# Fitting a minibinder to a DUF86 protein from Devosia

A helical surface that mixes hydrocarbon with charge poses a double problem: a binder must cover the greasy side chains without stranding charged ones away from water or a partner. The DUF86 domain-containing protein from Devosia presented such a surface to a 71-residue minibinder. All structures and outcomes described here came from model predictions, and none from experiment.

Target sequence: MSDERIASHLDAIYDAASGAPEIIEHLSKAEFLTNRTAKLAAVMTLVIIGEAAARILQQHPEYAASHPEIPWPNIRSMRNRGAHGYDDLNFETVWDTVTNDLPVLAAQTKLLLGEFGGPLPPQIGS

Starting binder: SMSLFEEVLKLIKNATDDPVIQELARRLLEMIEDNDDDDDDDSPQIIKAARILLRYLARRARDDRDDDDDD

This is the structural model for those sequences.
């Protein structure tokens, strides 16, 4: 069903964006740039968010159009944030995106998920 | 046929000694490559696998931090 697929993509965005503070909340930018595990987690966060937004735009364009307050193309671009070629990742840009954009995105996607009966909390065995 | 997924996964494999993270990244690379062979559509499986890898990475980052930080 379209609603289930849309909610699934929104859940992926919300889960990744709301989890980002766990990765970086106690780090300065300088500490982040030298923390291998945190850098990799931050990039994967942005890739998941961008891919899920790309799916919404590709498969559910009417839904995206009905929510113009959400910058869907900018969110989709997160799957490429910091990449400017085949051999280059800019972790400073990744840091800026995670710290500046994801808190707002988490709040926005939480509200959108409310239209489907609330955020889908992960019921995780671990 | 390069995407940020593939670039990031190769970076993960080269940047960490954790064999679980390396295996998850290797498997995800294989899933991405196989997806191109078909009309569809390992895309839901690929996003699900990426979320699992993210949880391992985030937990690892927190655990390293918490060993020194608490009390």
């Amino acid at each position: 069903m379209s609603d289930e697929r849309i909610a699934s993509h929104l859940d992926a965005i919300y889960d990744a964006a709301s989890g980002a503070p766990e990765i970086i909340e106690h780090l300065s930018k300088a500490e982040f740039l030298t923390n291998r595990t945190a850098k990799l987690a931050a990039v994967m966060t942005l890739v998941i968010i961008g891919e899920a937004a790309a799916r919404i735009l590709q498969q559910h364009p009417e839904y995206a159009a009905s929510h113009p307050e959400i910058p869907w193309p900018n969110i989709r671009s997160m799957r490429n944030r910091g990449a400017h070629g085949y051999d280059d990742l800019n972790f400073e840009t990744v840091w800026d995106t995670v710290t500046n954009d994801l808190p707002v995105l988490a709040a926005q996607t939480k509200l959108l998920l409310g239209e489907f009966g609330g955020p889908l909390p992960p019921q995780i065995g671990s | 046929s390069m995407s940020l997924f593939e670039e990031v996964l190769k970076l993960i494999k080269n940047a960490t000694d954790d064999p679980v993270i390396q295996e998850l990244a290797r498997r995800l690379l294989e899933m991405i490559e196989d997806n191109d062979d078909d009309d569809d559509d390992d895309s839901p499986q690929i996003i699900k696998a990426a979320r699992i890898l993210l949880r391992y990475l985030a937990r690892r980052a927190r655990d390293d931090r918490d060993d020194d930080d608490d009390d």

At the start, the binder's first and third helices lay across the target's nonpolar Leu40, Met44, Val47 and Ile48, with charged residues such as Asp11, Asp15 and Arg36 around them. Each trial mutated the running best and was compared with it.

## Trial 1: F5R

F5R gave a predicted loss. In the first helix, binder Phe5 had rested on target Met44, Val47 and Glu51. Arginine held no steady contact, despite the available glutamate, and the binder moved to another pose. This largely nonpolar patch probably suited a ring better than a charge.

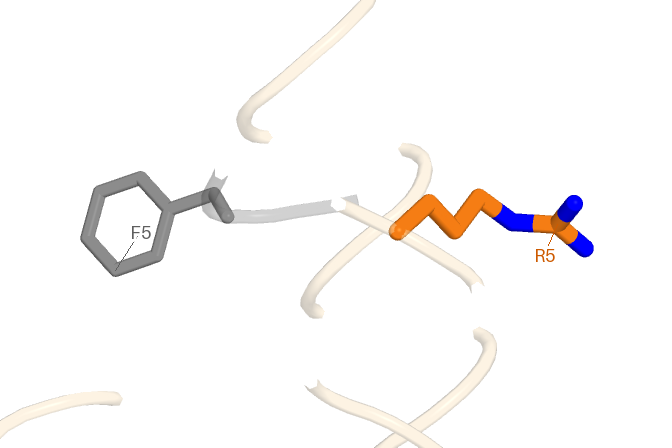
F5R, with the old binder laid onto the new pose and no target residue near enough to draw; close-ups show old side chains in gray, new ones in orange and target residues in blue. Dashes in these pictures mark polar contacts in a single prediction; the text counts only contacts that most of the models share.

## Trial 2: L11I+I12F+A58K

L11I+I12F+A58K came out far behind in the prediction. Binder Leu11 and Ile12 had covered target Leu40, with Ile12 also on Met44, while Ala58 had met target Ile23. In the altered pose, Phe12 only grazed Met44 and the other new residues found no lasting partner. Added bulk may have spoiled the fit.

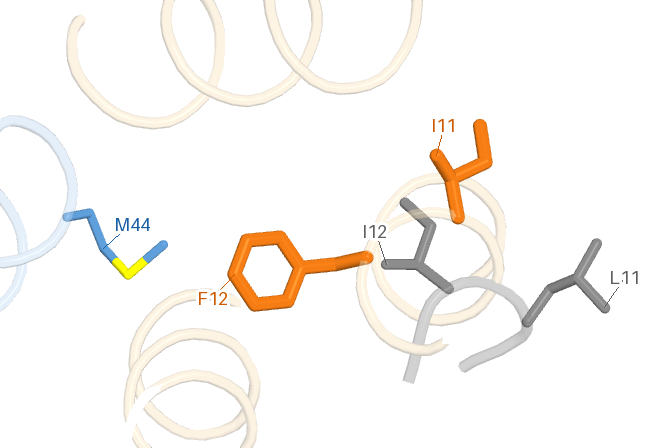
I12F and L11I near target Met44, with the old binder laid onto the new pose.

## Trial 3: D40E+R65Q+D68K

D40E+R65Q+D68K brought a predicted gain and became the running best. In the third helix, binder Arg65 had touched target His26 and hydrogen-bonded to the Glu22 backbone. Gln65 instead lay against His26 and Leu27, its amide hydrogen-bonding to Asn35. Binder Glu40 just reached target Gln59, and position 68 still lacked a steady contact. The glutamine was a plausible contributor, but was never tested alone.

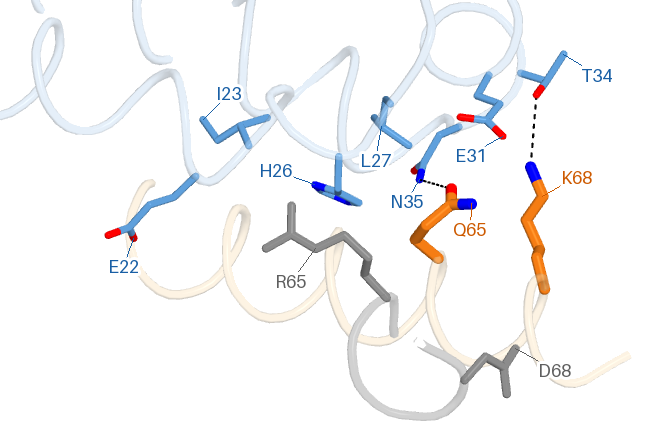
R65Q and D68K with target Glu22, His26, Leu27, Thr34 and Asn35.

## Trial 4: L4F+E40Y+L53W

A large predicted loss followed L4F+E40Y+L53W. Binder position 4 lost its contact with target Asn80. Tyr40 left the vicinity of target Gln59 for Arg36, Thr37 and Leu40, and Trp53 covered target Met44, Val47 and Ile48, where leucine had only brushed Met44. These aromatic contacts belonged to a different pose, so they did not simply add to the old interface.

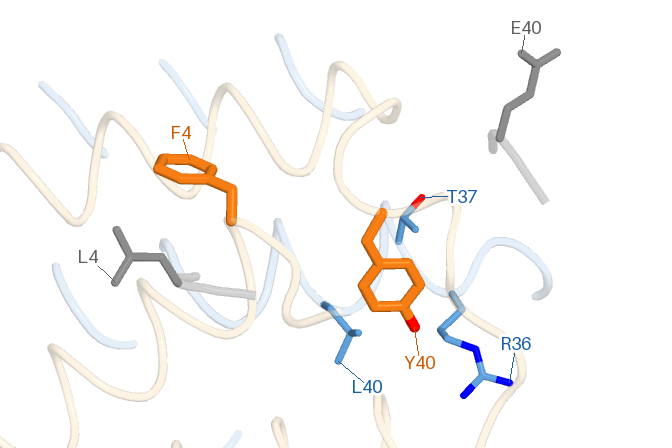
E40Y and L4F with target Arg36, Thr37 and Leu40, the old binder laid onto the new pose.

## Trial 5: L28A+D41A+L57V

L28A+D41A+L57V fell far behind in the prediction. Binder Leu57 had packed against target Ala41 and Met44, while Leu28, in the second helix, had skimmed Met44 and Asp41 had skimmed target Arg5. Shortening the leucines may have weakened the interface or the binder's own core, but the mutant could not be placed reliably enough to tell.

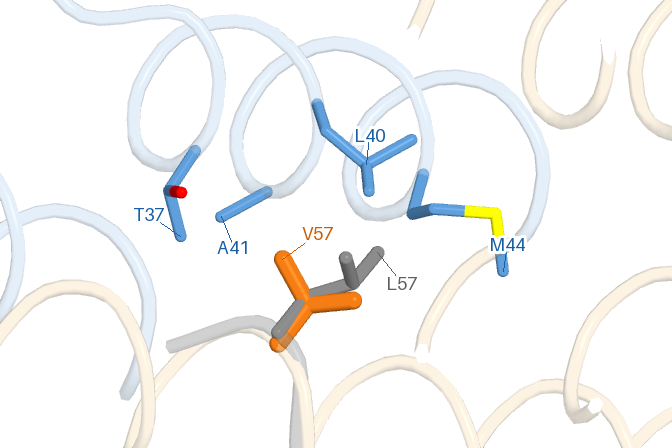
L57V with target Thr37, Leu40, Ala41 and Met44.

## Trial 6: A50S+R51K

A50S+R51K produced a predicted loss. Binder Lys51 kept the salt bridges to target Asp11 and Asp15 but gave up arginine's packing on Ala12 and Ile48. Ser50 still met Ile48, now bringing a hydroxyl beside hydrocarbon. Either change could have been costly; preserving the charge was not enough.

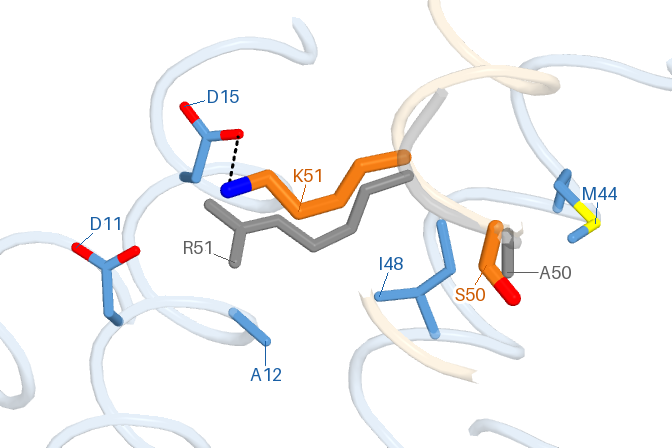
R51K and A50S with target Asp11, Ala12, Asp15 and Ile48.

## Trial 7: R51F+A58R+R60Q

R51F+A58R+R60Q came out behind in the prediction. Binder Phe51 retained packing on target Ala12 and Ile48 but could form no salt bridges to the aspartates. Arg58 extended from target Ile23 to Gly19 and Glu22, Gln60 stayed on target Thr37, and some packing elsewhere slipped. Together with the lysine variant, this suggested that position 51 needed both charge and packing.

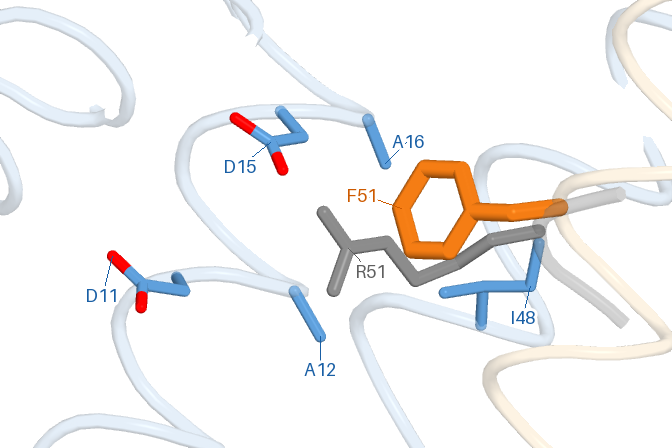
R51F with target Asp11, Ala12, Asp15, Ala16 and Ile48.

## Trial 8: F5M+L54V

For F5M+L54V, the predicted loss was large. Binder Leu54 had spanned target Ala41, Met44, Thr45 and Ile48, next to the patch under Phe5. The pose changed, and neither replacement stayed in contact. Both were still nonpolar, which pointed to size and shape mattering at the center of the site.

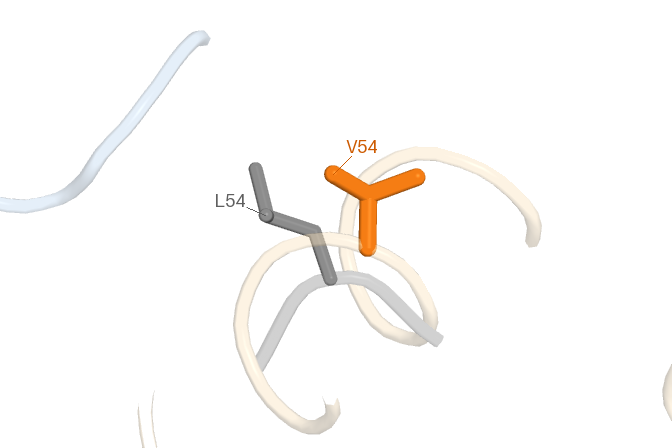
L54V, with the old binder laid onto the new pose and no target residue within drawing distance.

## Trial 9: L4A+L11E

L4A+L11E came out far ahead in the prediction and was carried forward. Binder Leu11 had only glanced off target Leu40 and Leu89; Glu11 packed on Leu40 and formed a salt bridge with Arg36. Binder Ala4 met target Val47 and Arg79 in place of Asn80, while binder Met2 reached target Glu51 and Phe5 reached Ile48. A smaller side chain and a matched charge may together have seated the first helix better.

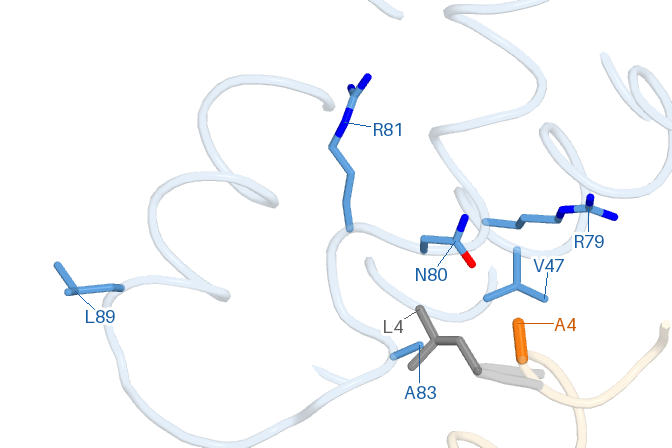
L4A with target Val47, Arg79, Asn80 and Ala83.

## Trial 10: A4N+R55F+Q65I

The result of A4N+R55F+Q65I was a predicted loss. Binder Asn4 hydrogen-bonded to the target's Arg79 backbone but left Val47. Phe55 forfeited the salt bridge from binder Arg55 to target Asp15, and Ile65 kept target Leu27 but could not hydrogen-bond to Asn35. Binder Phe5 and Val8 also lost some packing, leaving several possible causes.

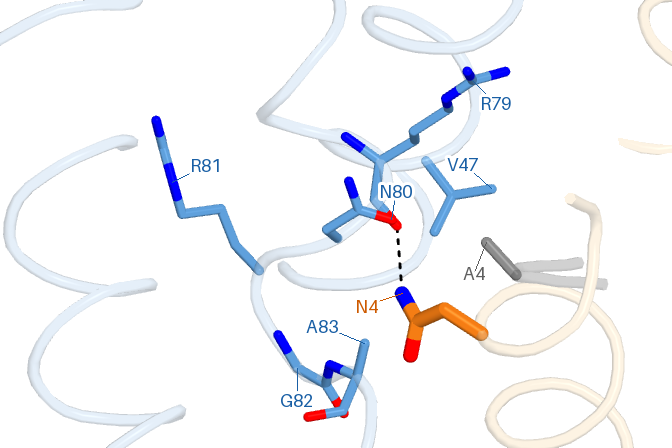
A4N with target Val47, Arg79 and Ala83.

## Trial 11: A4F

A4F alone finished behind in the prediction. The ring touched target Val43, Val47, Gly82, Gly85 and Leu89, more than alanine had. However, binder Phe5 lost target Ile48 and Glu51, binder Leu9 lost Met44, and Glu11 came near the like-charged target Asp87. Bulk here seemed to nudge the first helix off its better contacts.

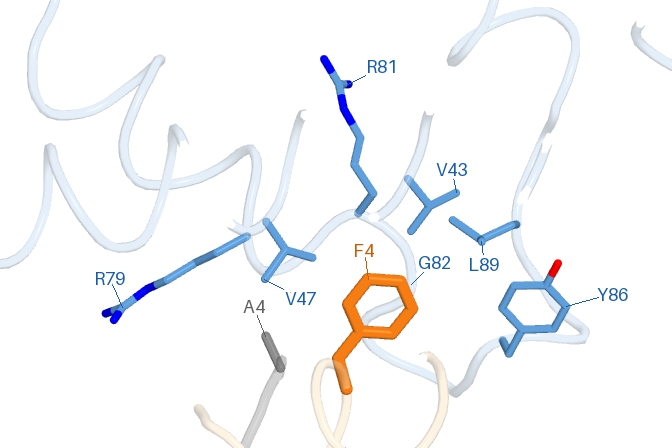
A4F with target Val43, Val47, Arg79, Gly82 and Leu89.

## Trial 12: L57R+A61T+R62Y

L57R+A61T+R62Y led to a large predicted loss. Binder Leu57 had covered target Thr37, Leu40 and Ala41, Ala61 had sat against Thr37 and Ala38, and Arg62 had paired with Glu25. All these contacts vanished in a new pose, where Tyr62 merely brushed target Glu4. Placing a charge on Leu57's mostly nonpolar patch was one likely cost.

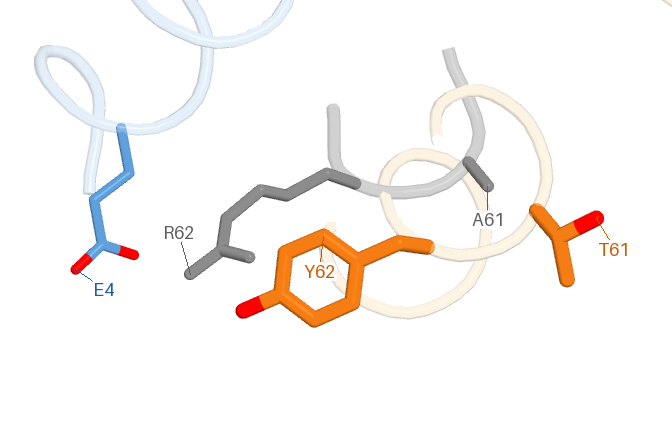
R62Y and A61T near target Glu4, with the old binder laid onto the new pose.

## Trial 13: P44I

P44I yielded a predicted gain and became the running best. Binder Pro44, early in the third helix, had touched target Arg5 and His9; isoleucine kept both and added Ser8. Nearby, binder Glu40 gained a hydrogen bond to His9 and packing on Arg5 and Gln59, although Asp41 lost its hydrogen bond to Gln59. Isoleucine's greater reach and freer backbone may have settled this end of the helix.

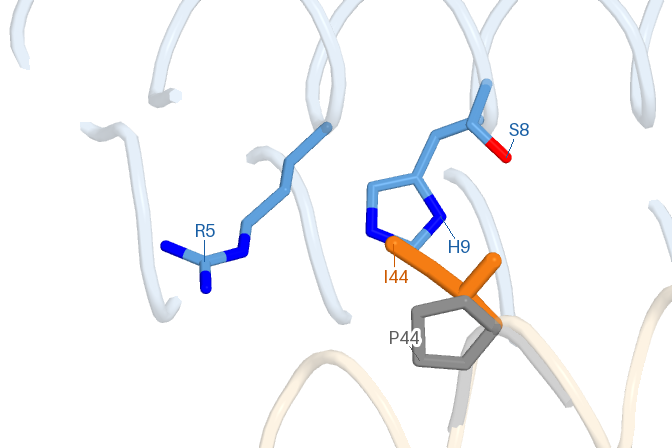
P44I with target Arg5, Ser8 and His9.

## Trial 14: S43A+R60Q+A61G

S43A+R60Q+A61G left the prediction essentially level, and was not kept. Binder Ala43 met target Arg55 as serine had, and Gln60 rested on target Thr37, which arginine had scarcely touched. Gly61 lost the packing on Thr37 and Ala38 but preserved the backbone hydrogen bond to Asn35.

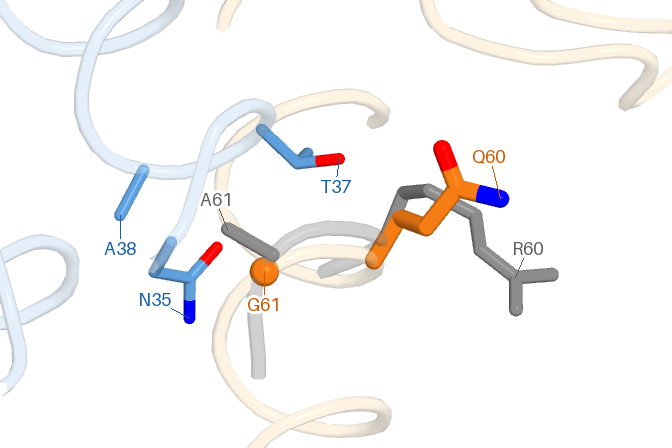
A61G and R60Q with target Asn35, Thr37 and Ala38.

## Trial 15: E11P+L57K

With E11P+L57K, the design came out far behind in the prediction. The pose shifted, and neither new residue held the target. Binder Glu11's salt bridge to target Arg36 was gone, as was Leu57's cover of Thr37, Leu40 and Ala41. Proline could have distorted the first helix, while lysine offered charge where leucine had offered hydrocarbon.

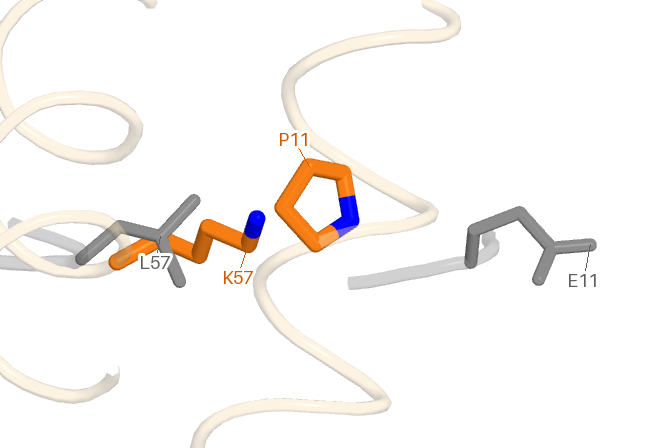
E11P and L57K, with the old binder laid onto the new pose and no target residue close enough to show.

## Trial 16: A61G

A61G by itself made no appreciable difference to the prediction, so alanine stayed. The binder's backbone again held its hydrogen bond to target Asn35, and the methyl group's packing on Thr37 and Ala38 appeared dispensable.

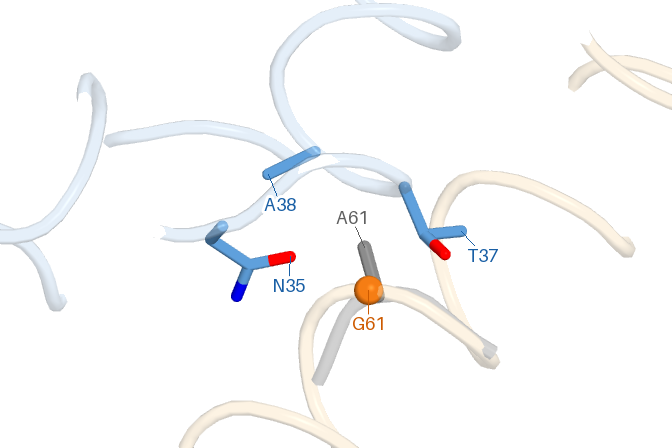
A61G with target Asn35, Thr37 and Ala38.

## Trial 17: L54I+L57A+A61V

L54I+L57A+A61V registered a predicted loss. Binder Ile54 no longer reached target Ala41, and Ala57 lost Leu40 and only skimmed Thr37 and Ala41. Val61 added target Leu27 but lost the backbone hydrogen bond to Asn35, and the distant bridge from binder Glu11 to target Arg36 broke. Thinner packing under the third helix may have unsettled the first.

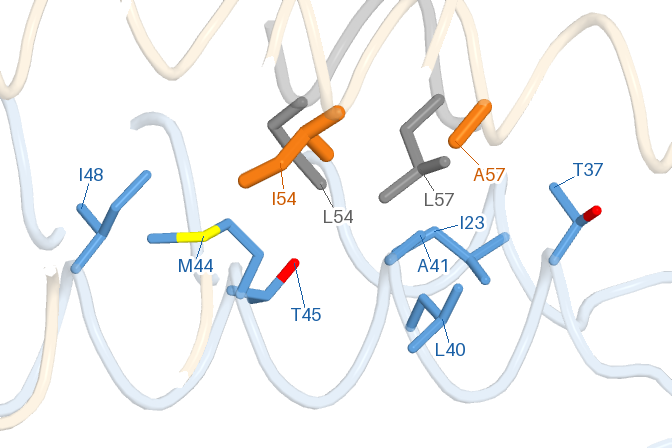
L54I and L57A with target Thr37, Leu40, Ala41, Met44, Thr45 and Ile48.

## Trial 18: F5H+L57Y

F5H+L57Y resulted in a large predicted loss. Binder Phe5's contacts with target Met44, Val47, Ile48 and Glu51 disappeared in a changed pose, along with Leu57's on Thr37, Leu40 and Ala41. Both replacements were rings bearing polar groups, probably ill suited to these greasy patches.

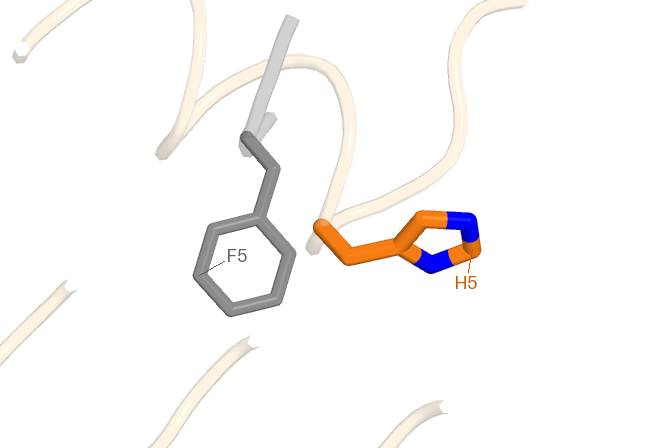
F5H, with the old binder laid onto the new pose and no target residue near enough to appear.

## What this target wants from a binder

The best design overall combined D40E+R65Q+D68K, L4A+L11E and P44I. It came out far ahead of the start in the prediction, with a confidently modelled interface.

Final binder: SMSAFEEVLKEIKNATDDPVIQELARRLLEMIEDNDDDDEDDSIQIIKAARILLRYLARRARDDQDDKDDD

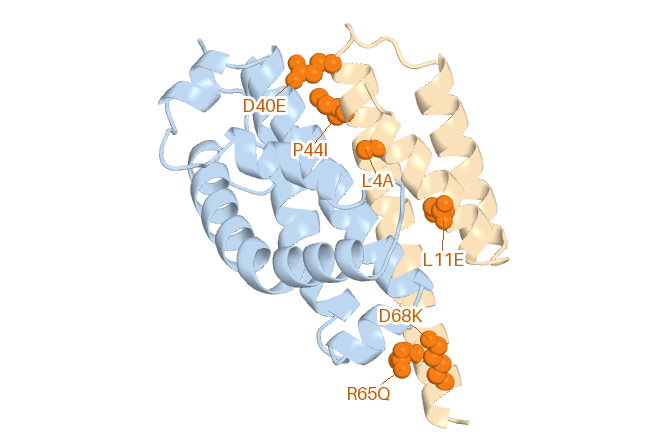
The final complex, with the target pale blue, the binder pale orange and side chains that differ from the start as orange spheres.

The predictions favored a closely fitted nonpolar center: binder Phe5, Leu54 and Leu57 over the target's helical stretch from Leu40 to Ile48. Every variant that replaced one of them fell behind, although only Phe5 was changed alone.

Around that center, they favored side chains that both paired charges and packed, with binder Arg51 at target Asp11 and Asp15, and Glu11 at Arg36. They also preferred a small residue at binder position 4 and isoleucine over proline at 44. Gln65 supplied an amide for target Asn35, and position 61 accepted alanine or glycine.

The changes to avoid, by these predictions, were charged, polar or shortened side chains in the center, and bulk at position 4 that added contacts at its neighbors' expense.